Engineer: The target is a bacterial DUF1508 domain-containing protein: MENPKFELYKSSANSQYYFRLKAVNGKITLSSEGYIAKQSCKDGIASVKQNAPDEQRFERRQNNGSYTFVLKARNGEIIGRSQSYTSPASRDTGIDSVKEDAPNATVDDLC

The starting antibody Fv, numbered sequentially along each chain, is: VH: QVQLVQSGPEVKKPGTSMKISCKASGFTFSDRTIQWVRQARGQRLEWIGWINPKSGETNYAQKFQERVTITRDMSTSTAYMELSSLRSEDTAVYYCAAMGPSGSAFAYWGQGTLVTVSS VL: DIQMTQSPSSLSASVGDRVTITCRASQSIEQMLNWYQQKPGRAPKLLIYAADILQSGVPSRFSGSGSGTDFTLTISSLQPEDFATYYCQQGFDAPLTFGQGTKLEIK

Backbone model:
């Protein structure tokens, strides 16, 4: 895998549309919630691309040794969520990956 | 204020069919996938299938594919689940549920409908 | 099919205790793991969705964590009303599957 990418897909679990951002190594660094309409999911990807460069849009979270983050739009809406990390350092690396990858990532439409 | 109200309990003979209604209120019916699950006494929840009310699209668990039909009526904001060729192991509480705003979880549940299949 | 395995199957604890319930998926489900509480004779109630997001109206003593295959529900200070059975559920791929449940009894 040579470039980071968003994957856009429709869930068999609920018929809704999702995206995930994959780093060049194939690991998922940001995941969306479900969207009823495909275009809304595409708009969500665009919002991630717009907001990811801004450090102020990331909110760090932790619970019992689990470290995560969310990415927010300017209006405060959560537009993406991280996986669980085992340390603050690895979570911060995940934030850096999203900041670097999202603005220029391609979109792979798996629908 | 979101509410799902299911039809009342049923007692059925083996080999017959049952049909449960699930009337939705407090949200735009076309906006949320309606899920159906059941739970036999002392058992885990078992997924039956879903319907997308906007499109009418359904997806059924393979176990039920030959016997289940999930439908909806947009004018009454009601989903239906029909199970045919009933057998004693179909005795369970049947639930409908609506997906939450995020689309990832069964956020709102009906009260449950007990269906008892006995000879 | 994605199998969901909870541990323990049952436990007893006292009011005020910290309780941890685990859930393991047979393959990665990313963060698409939900937790439900069910009391006898009642419909399940959503507690946690997307592995770690607290549903509106759920007390803050409940929390979730994990991604991939290993997930945890924690009750930080057990209350008498927390007597129930707890289920994890994957929302990643059909068929949707639930764990076998963890029955929590209050001493």

Analyst: Every structure and outcome here is a computed prediction, with no laboratory measurement behind it.

Engineer: What does VL M32F, in CDR-L1, do?

Analyst: Predicted binding is stronger, and this variant becomes the template. Methionine and phenylalanine both rest against target Tyr18, but a flat, rigid ring probably fits that aromatic surface better. The gain comes despite VL Gln31 losing its packing against target Gln83.

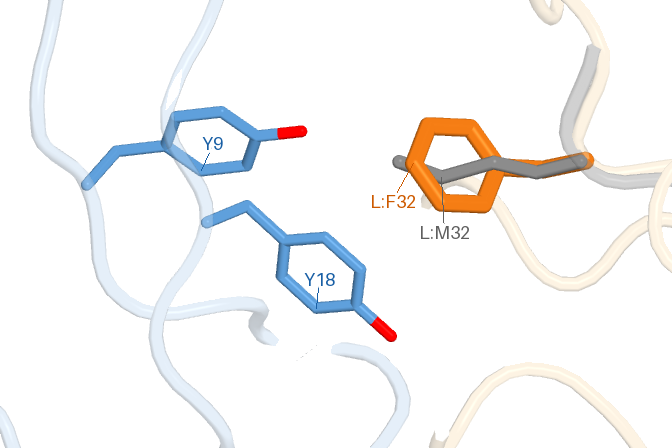
VL M32F beside target Tyr9 and Tyr18, with the old side chain gray, the new one orange and target residues blue. Here and below, any dashes link polar atoms that lie close in one sampled model; a bond that most other predictions lack is treated as absent in the text.

Engineer: And VH W50Q, in CDR-H2?

Analyst: It makes predicted binding much weaker. Tryptophan covers the target from Ser12 through Ser15 and hydrogen-bonds to the backbone of Ser12 and Ala13. Glutamine reaches only Asn14 and Ser15, while VH Thr33 and Asn52 lose their bonds to Ser15. The broad indole seems to hold this target loop in place.

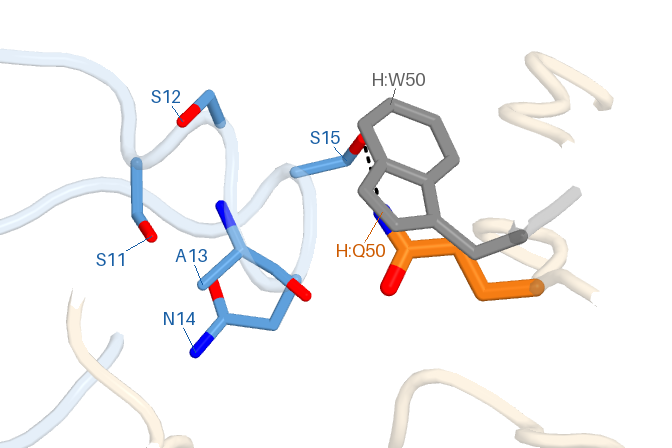
VH W50Q with target Ser11 through Ser15.

Engineer: What about VL E30F+D93F+L96S?

Analyst: Predicted binding is far weaker. VL Glu30, in CDR-L1, loses its salt bridge to target Arg20 and its contact with Ile28. In CDR-L3, Asp93 gives up a hydrogen bond to target Ser12, and Leu96 its packing against Ala13. None of the replacements makes a substantial contact, and this variant cannot show which loss matters most.

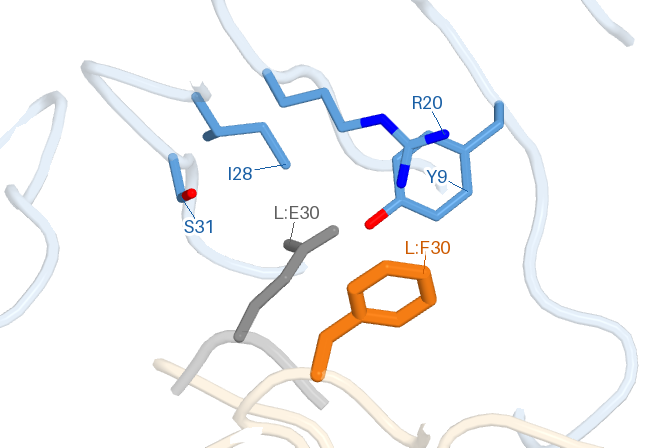
VL E30F with target Tyr9, Arg20, Ile28 and Ser31.

Engineer: How does VL F32I fare?

Analyst: The result is much weaker predicted binding. Phenylalanine lies against target Tyr18, whereas isoleucine finds no lasting contact. VH Gly103 also loses its backbone bond to target Asn14. Hydrophobicity alone appears insufficient: a short, branched side chain probably lacks the reach of methionine or phenylalanine.

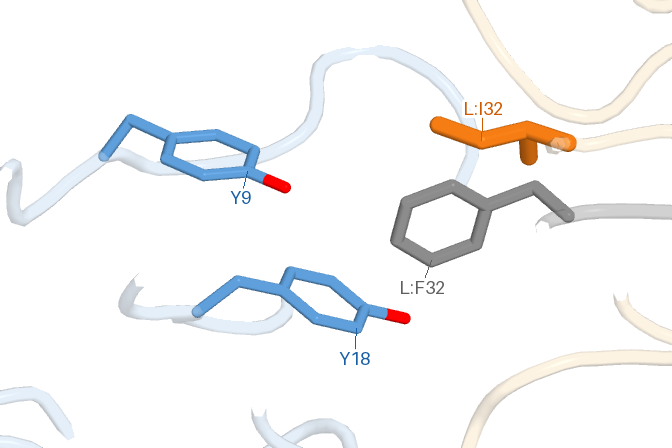
VL F32I with target Tyr9 and Tyr18.

Engineer: What happens with VL L96P?

Analyst: Predicted binding weakens sharply. Proline touches target Ala13 just as leucine does, so the local contact does not explain it. Proline may distort CDR-L3 where the chains meet, which would fit losses elsewhere, including the bond from VH Gly103 to target Asn14.

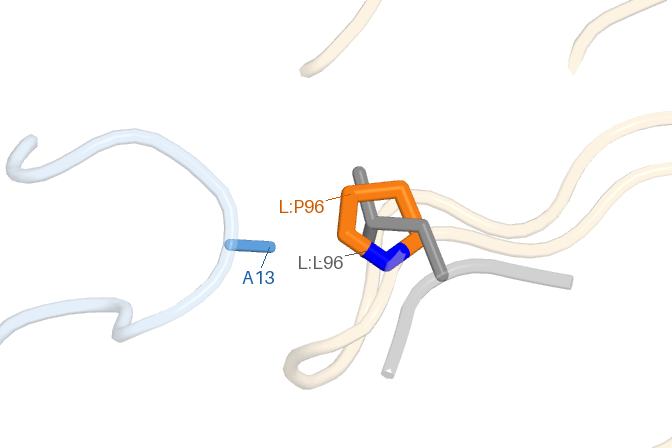
VL L96P with target Ala13.

Engineer: And VH T33I, in CDR-H1?

Analyst: This one is predicted to bind more weakly. Threonine hydrogen-bonds to target Ser15 and the backbone of Asn14. Isoleucine touches both but has no hydroxyl to offer them. VH Glu57 picks up a bond to Ser15, apparently too little to compensate.

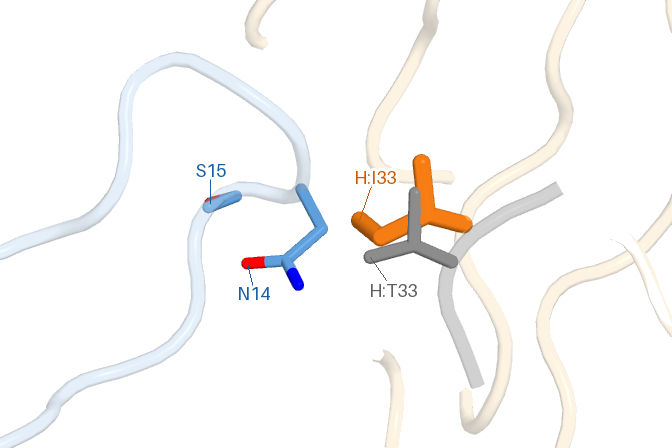
VH T33I with target Asn14 and Ser15.

Engineer: What does VH S102L do in CDR-H3?

Analyst: It leaves predicted binding far weaker. Serine sits against target Glu33, and its backbone pairs with that of Gly34. Leucine contacts Glu33 and Arg81 but loses the pairing. A purely hydrophobic side chain among these charges may pull the loop out of position.

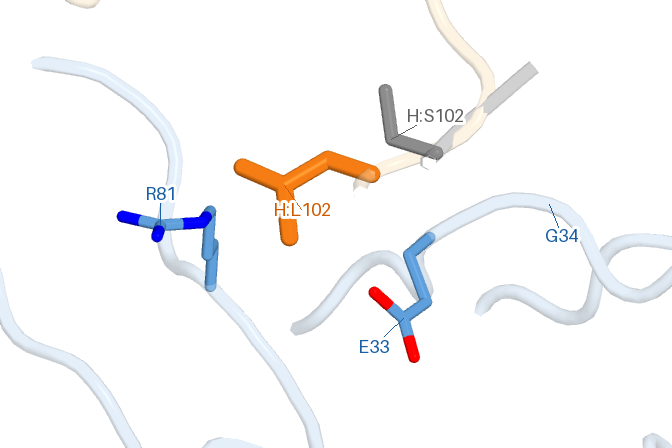
VH S102L with target Glu33, Gly34 and Arg81.

Engineer: What about VH N52I, in CDR-H2?

Analyst: Weaker binding is predicted. Asparagine's hydrogen bond to target Ser15 becomes simple packing, and VH Trp50 loses contact with Asn14. As at VH 33, the target loop seems to prefer a polar partner.

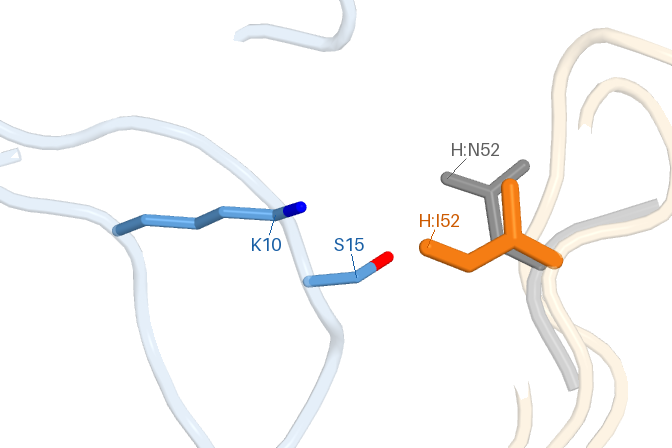
VH N52I with target Lys10 and Ser15.

Engineer: How does VH S102K compare?

Analyst: Predicted binding strengthens, so this is the new template. Lysine keeps serine's contact with target Glu33 and the backbone pairing with Gly34, and adds a salt bridge to Glu77. Next door, VH Gly103 shifts its backbone bond from target Asn14 to Gln16. There is evidently room for a long side chain, and a positive tip likely suits this acidic patch.

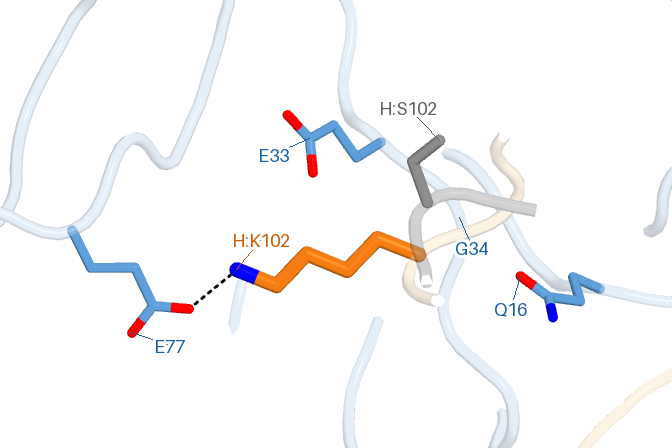
VH S102K with target Gln16, Glu33, Gly34 and Glu77.

Engineer: What does VL E30F do alone?

Analyst: Predicted binding is weaker than the template's. Phenylalanine keeps the contact with target Ile28 but cannot form glutamate's salt bridge to Arg20, which suggests the charge matters. The drop is smaller than with VL E30F+D93F+L96S, so the other substitutions probably added harm there, though the template differs.

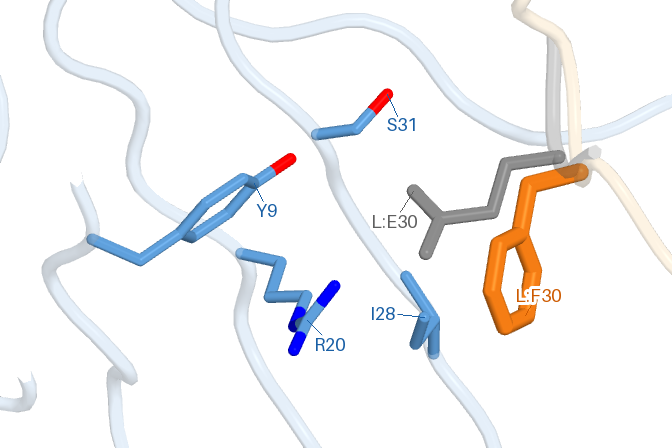
VL E30F with target Tyr9, Arg20, Ile28 and Ser31.

Engineer: And VH N59D+VL E30D+VL D52E?

Analyst: Together they make predicted binding much weaker. In CDR-H2, aspartate loses asparagine's bond to the backbone of target Ser12, where it has no amide hydrogen to donate. VL Asp30 only grazes target Arg20 and Ile28. In CDR-L2, Glu52 trades aspartate's salt bridge to target Arg81 for a hydrogen bond to Thr68. The blame cannot be divided, but even conservative substitutions can break contacts that depend on geometry.

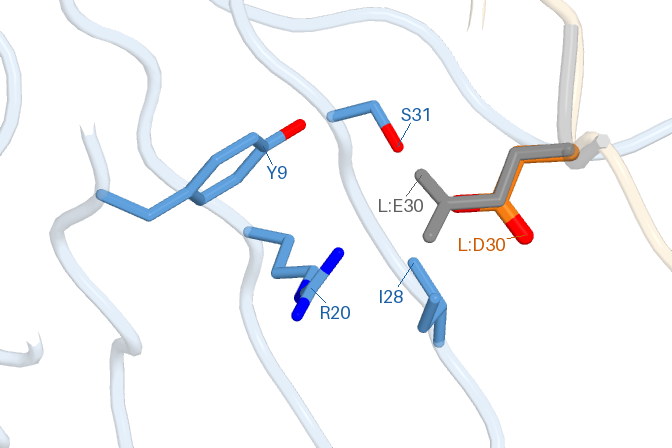
VL E30D with target Tyr9, Arg20, Ile28 and Ser31.

Engineer: What about VL D93Q?

Analyst: Predicted binding is essentially unchanged, and the template stays. Aspartate's hydrogen bond to target Ser12 disappears, and glutamine only brushes Ser12 and Ala13. That bond seems to contribute little.

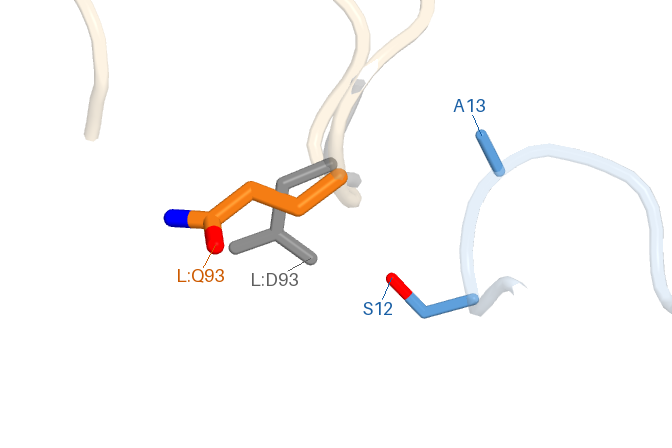
VL D93Q with target Ser12 and Ala13.

Engineer: How does VH W50H fare?

Analyst: Far weaker binding is predicted. Histidine contacts target Ala13 through Ser15 and forms hydrogen bonds there, but lacks tryptophan's hold on Ser12. VH Thr33 and Asn52 also rearrange their bonds, as with glutamine. A smaller ring apparently cannot support the whole loop.

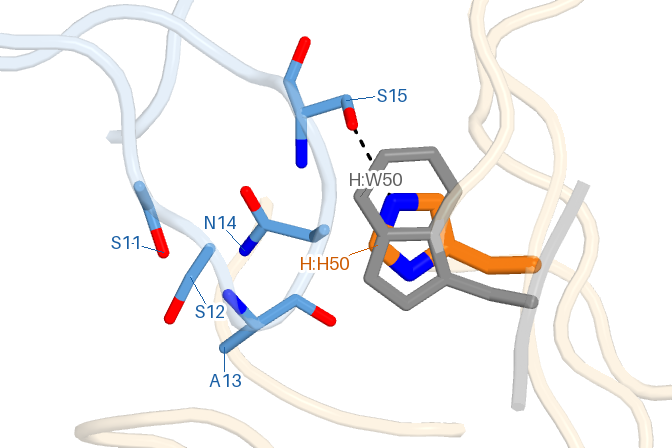
VH W50H with target Ser11 through Ser15.

Engineer: And VL D93L?

Analyst: Predicted binding holds about level, so the template is kept. Leucine also gives up the bond to target Ser12 and makes only glancing contact with Ser12 and Ala13. With polar and hydrophobic replacements both tolerated, this position looks permissive.

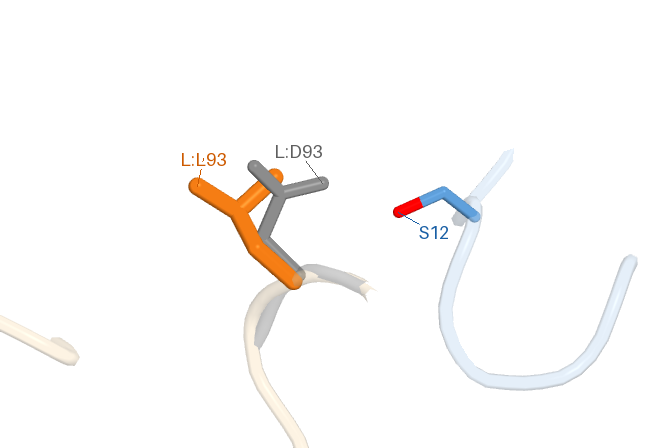
VL D93L with target Ser12.

Engineer: What comes of VH W50K+VL F32M+VL F92H?

Analyst: Predicted binding is much weaker. No reliable bound arrangement emerges, so the new contacts cannot be described. The variant removes tryptophan from the target's Ser12 loop, the ring against Tyr18, and a CDR-L3 phenylalanine that lightly touches Ser11 through Ala13 and Arg20. Earlier variants make losing tryptophan a suspect, but its share is not isolated.

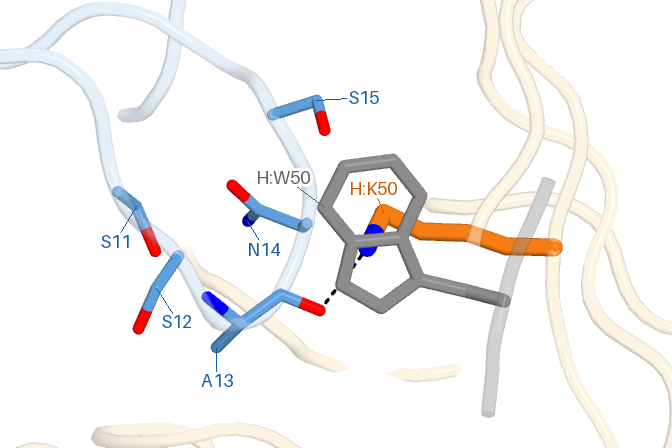
VH W50K with target Ser11 through Ser15.

Engineer: What about VH M99G+VH G103P+VL E30D?

Analyst: This combination greatly weakens predicted binding. In CDR-H3, Gly99 loses methionine's packing against target Asn14. Pro103 touches target Gln16 but loses glycine's backbone bond to it, plausibly because proline has no amide hydrogen. VH Lys102 also comes unpaired from target Gly34, and VL Asp30 again misses the bridge to Arg20. Any of these could contribute.

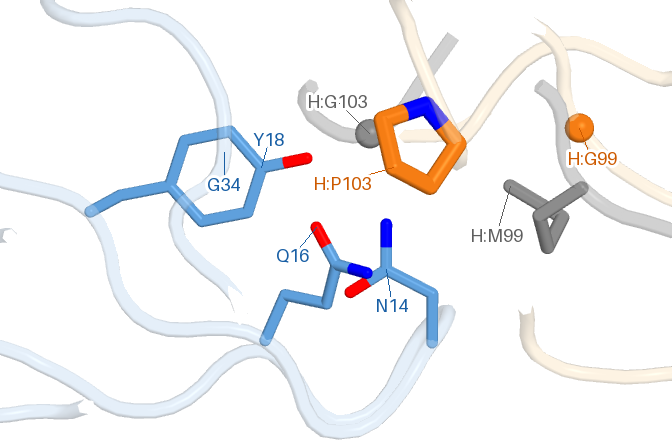
VH G103P and M99G with target Asn14, Gln16, Tyr18 and Gly34.

Engineer: And VH M99I+VL Q31I+VL I53V?

Analyst: Predicted binding is stronger, and this variant becomes the template. VH Ile99 keeps methionine's contact with target Asn14 and adds Gln16. In CDR-L1, Ile31 exchanges glutamine's bond to the backbone of target Ser82 for packing against Ser31 and Arg81. In CDR-L2, Val53 stays against Arg81. VL framework residues Ser63 and Gly64 also regain bonds to target Asn63. Better packing is a plausible cause, though no single substitution can take the credit.

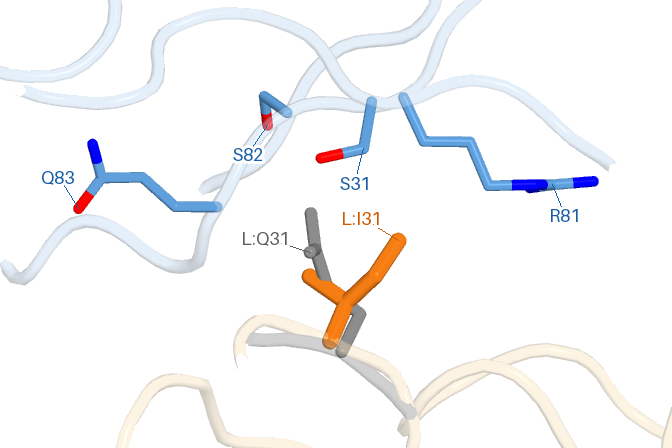
VL Q31I with target Ser31, Arg81, Ser82 and Gln83.

Engineer: Which design is best overall?

Analyst: That last template, carrying VH M99I+S102K and VL Q31I+M32F+I53V. Its modelled interface is confident, and its predicted binding is far stronger than the starting design's. Its sequence is: VH: QVQLVQSGPEVKKPGTSMKISCKASGFTFSDRTIQWVRQARGQRLEWIGWINPKSGETNYAQKFQERVTITRDMSTSTAYMELSSLRSEDTAVYYCAAIGPKGSAFAYWGQGTLVTVSS VL: DIQMTQSPSSLSASVGDRVTITCRASQSIEIFLNWYQQKPGRAPKLLIYAADVLQSGVPSRFSGSGSGTDFTLTISSLQPEDFATYYCQQGFDAPLTFGQGTKLEIK

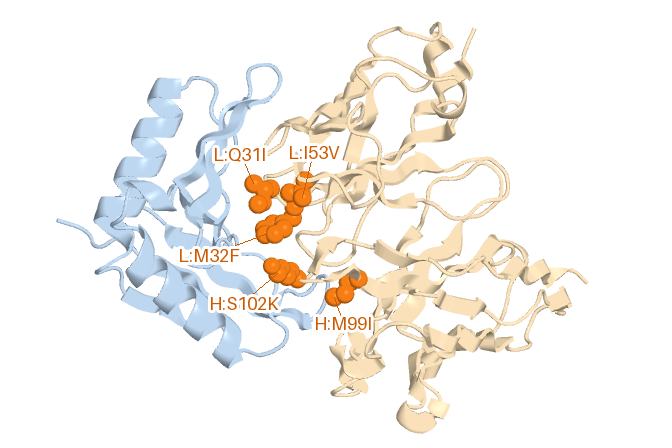
The final complex, with the target pale blue, the binder pale orange and side chains that differ from the start as orange spheres.

Engineer: So what does this target want from a binder?

Analyst: The predictions favor a close, partly polar grip on the target loop from Ser12 to Ser15. That means tryptophan at VH 50, flanked by hydrogen-bonding side chains such as VH Thr33 and Asn52, with VL Leu96 against target Ala13.

Beyond that loop, they favor an aromatic ring at VL 32 against target Tyr18, glutamate at VL 30 to reach Arg20, and lysine at VH 102. That lysine pairs its backbone with target Gly34 and sits among acidic residues, bridging to Glu77 when introduced and to Glu33 in the final model. Branched hydrophobic residues at VH 99, VL 31 and VL 53 are favored as a set, while VL 93 has room to vary.

The predictions argue against shrinking VH Trp50 or VL Phe32, putting purely hydrophobic side chains at VH 33, 52 or 102, removing the charge at VL 30, and placing proline at VL 96. Aspartate at VL 30 and proline at VH 103 also look risky, though both appear only in combinations.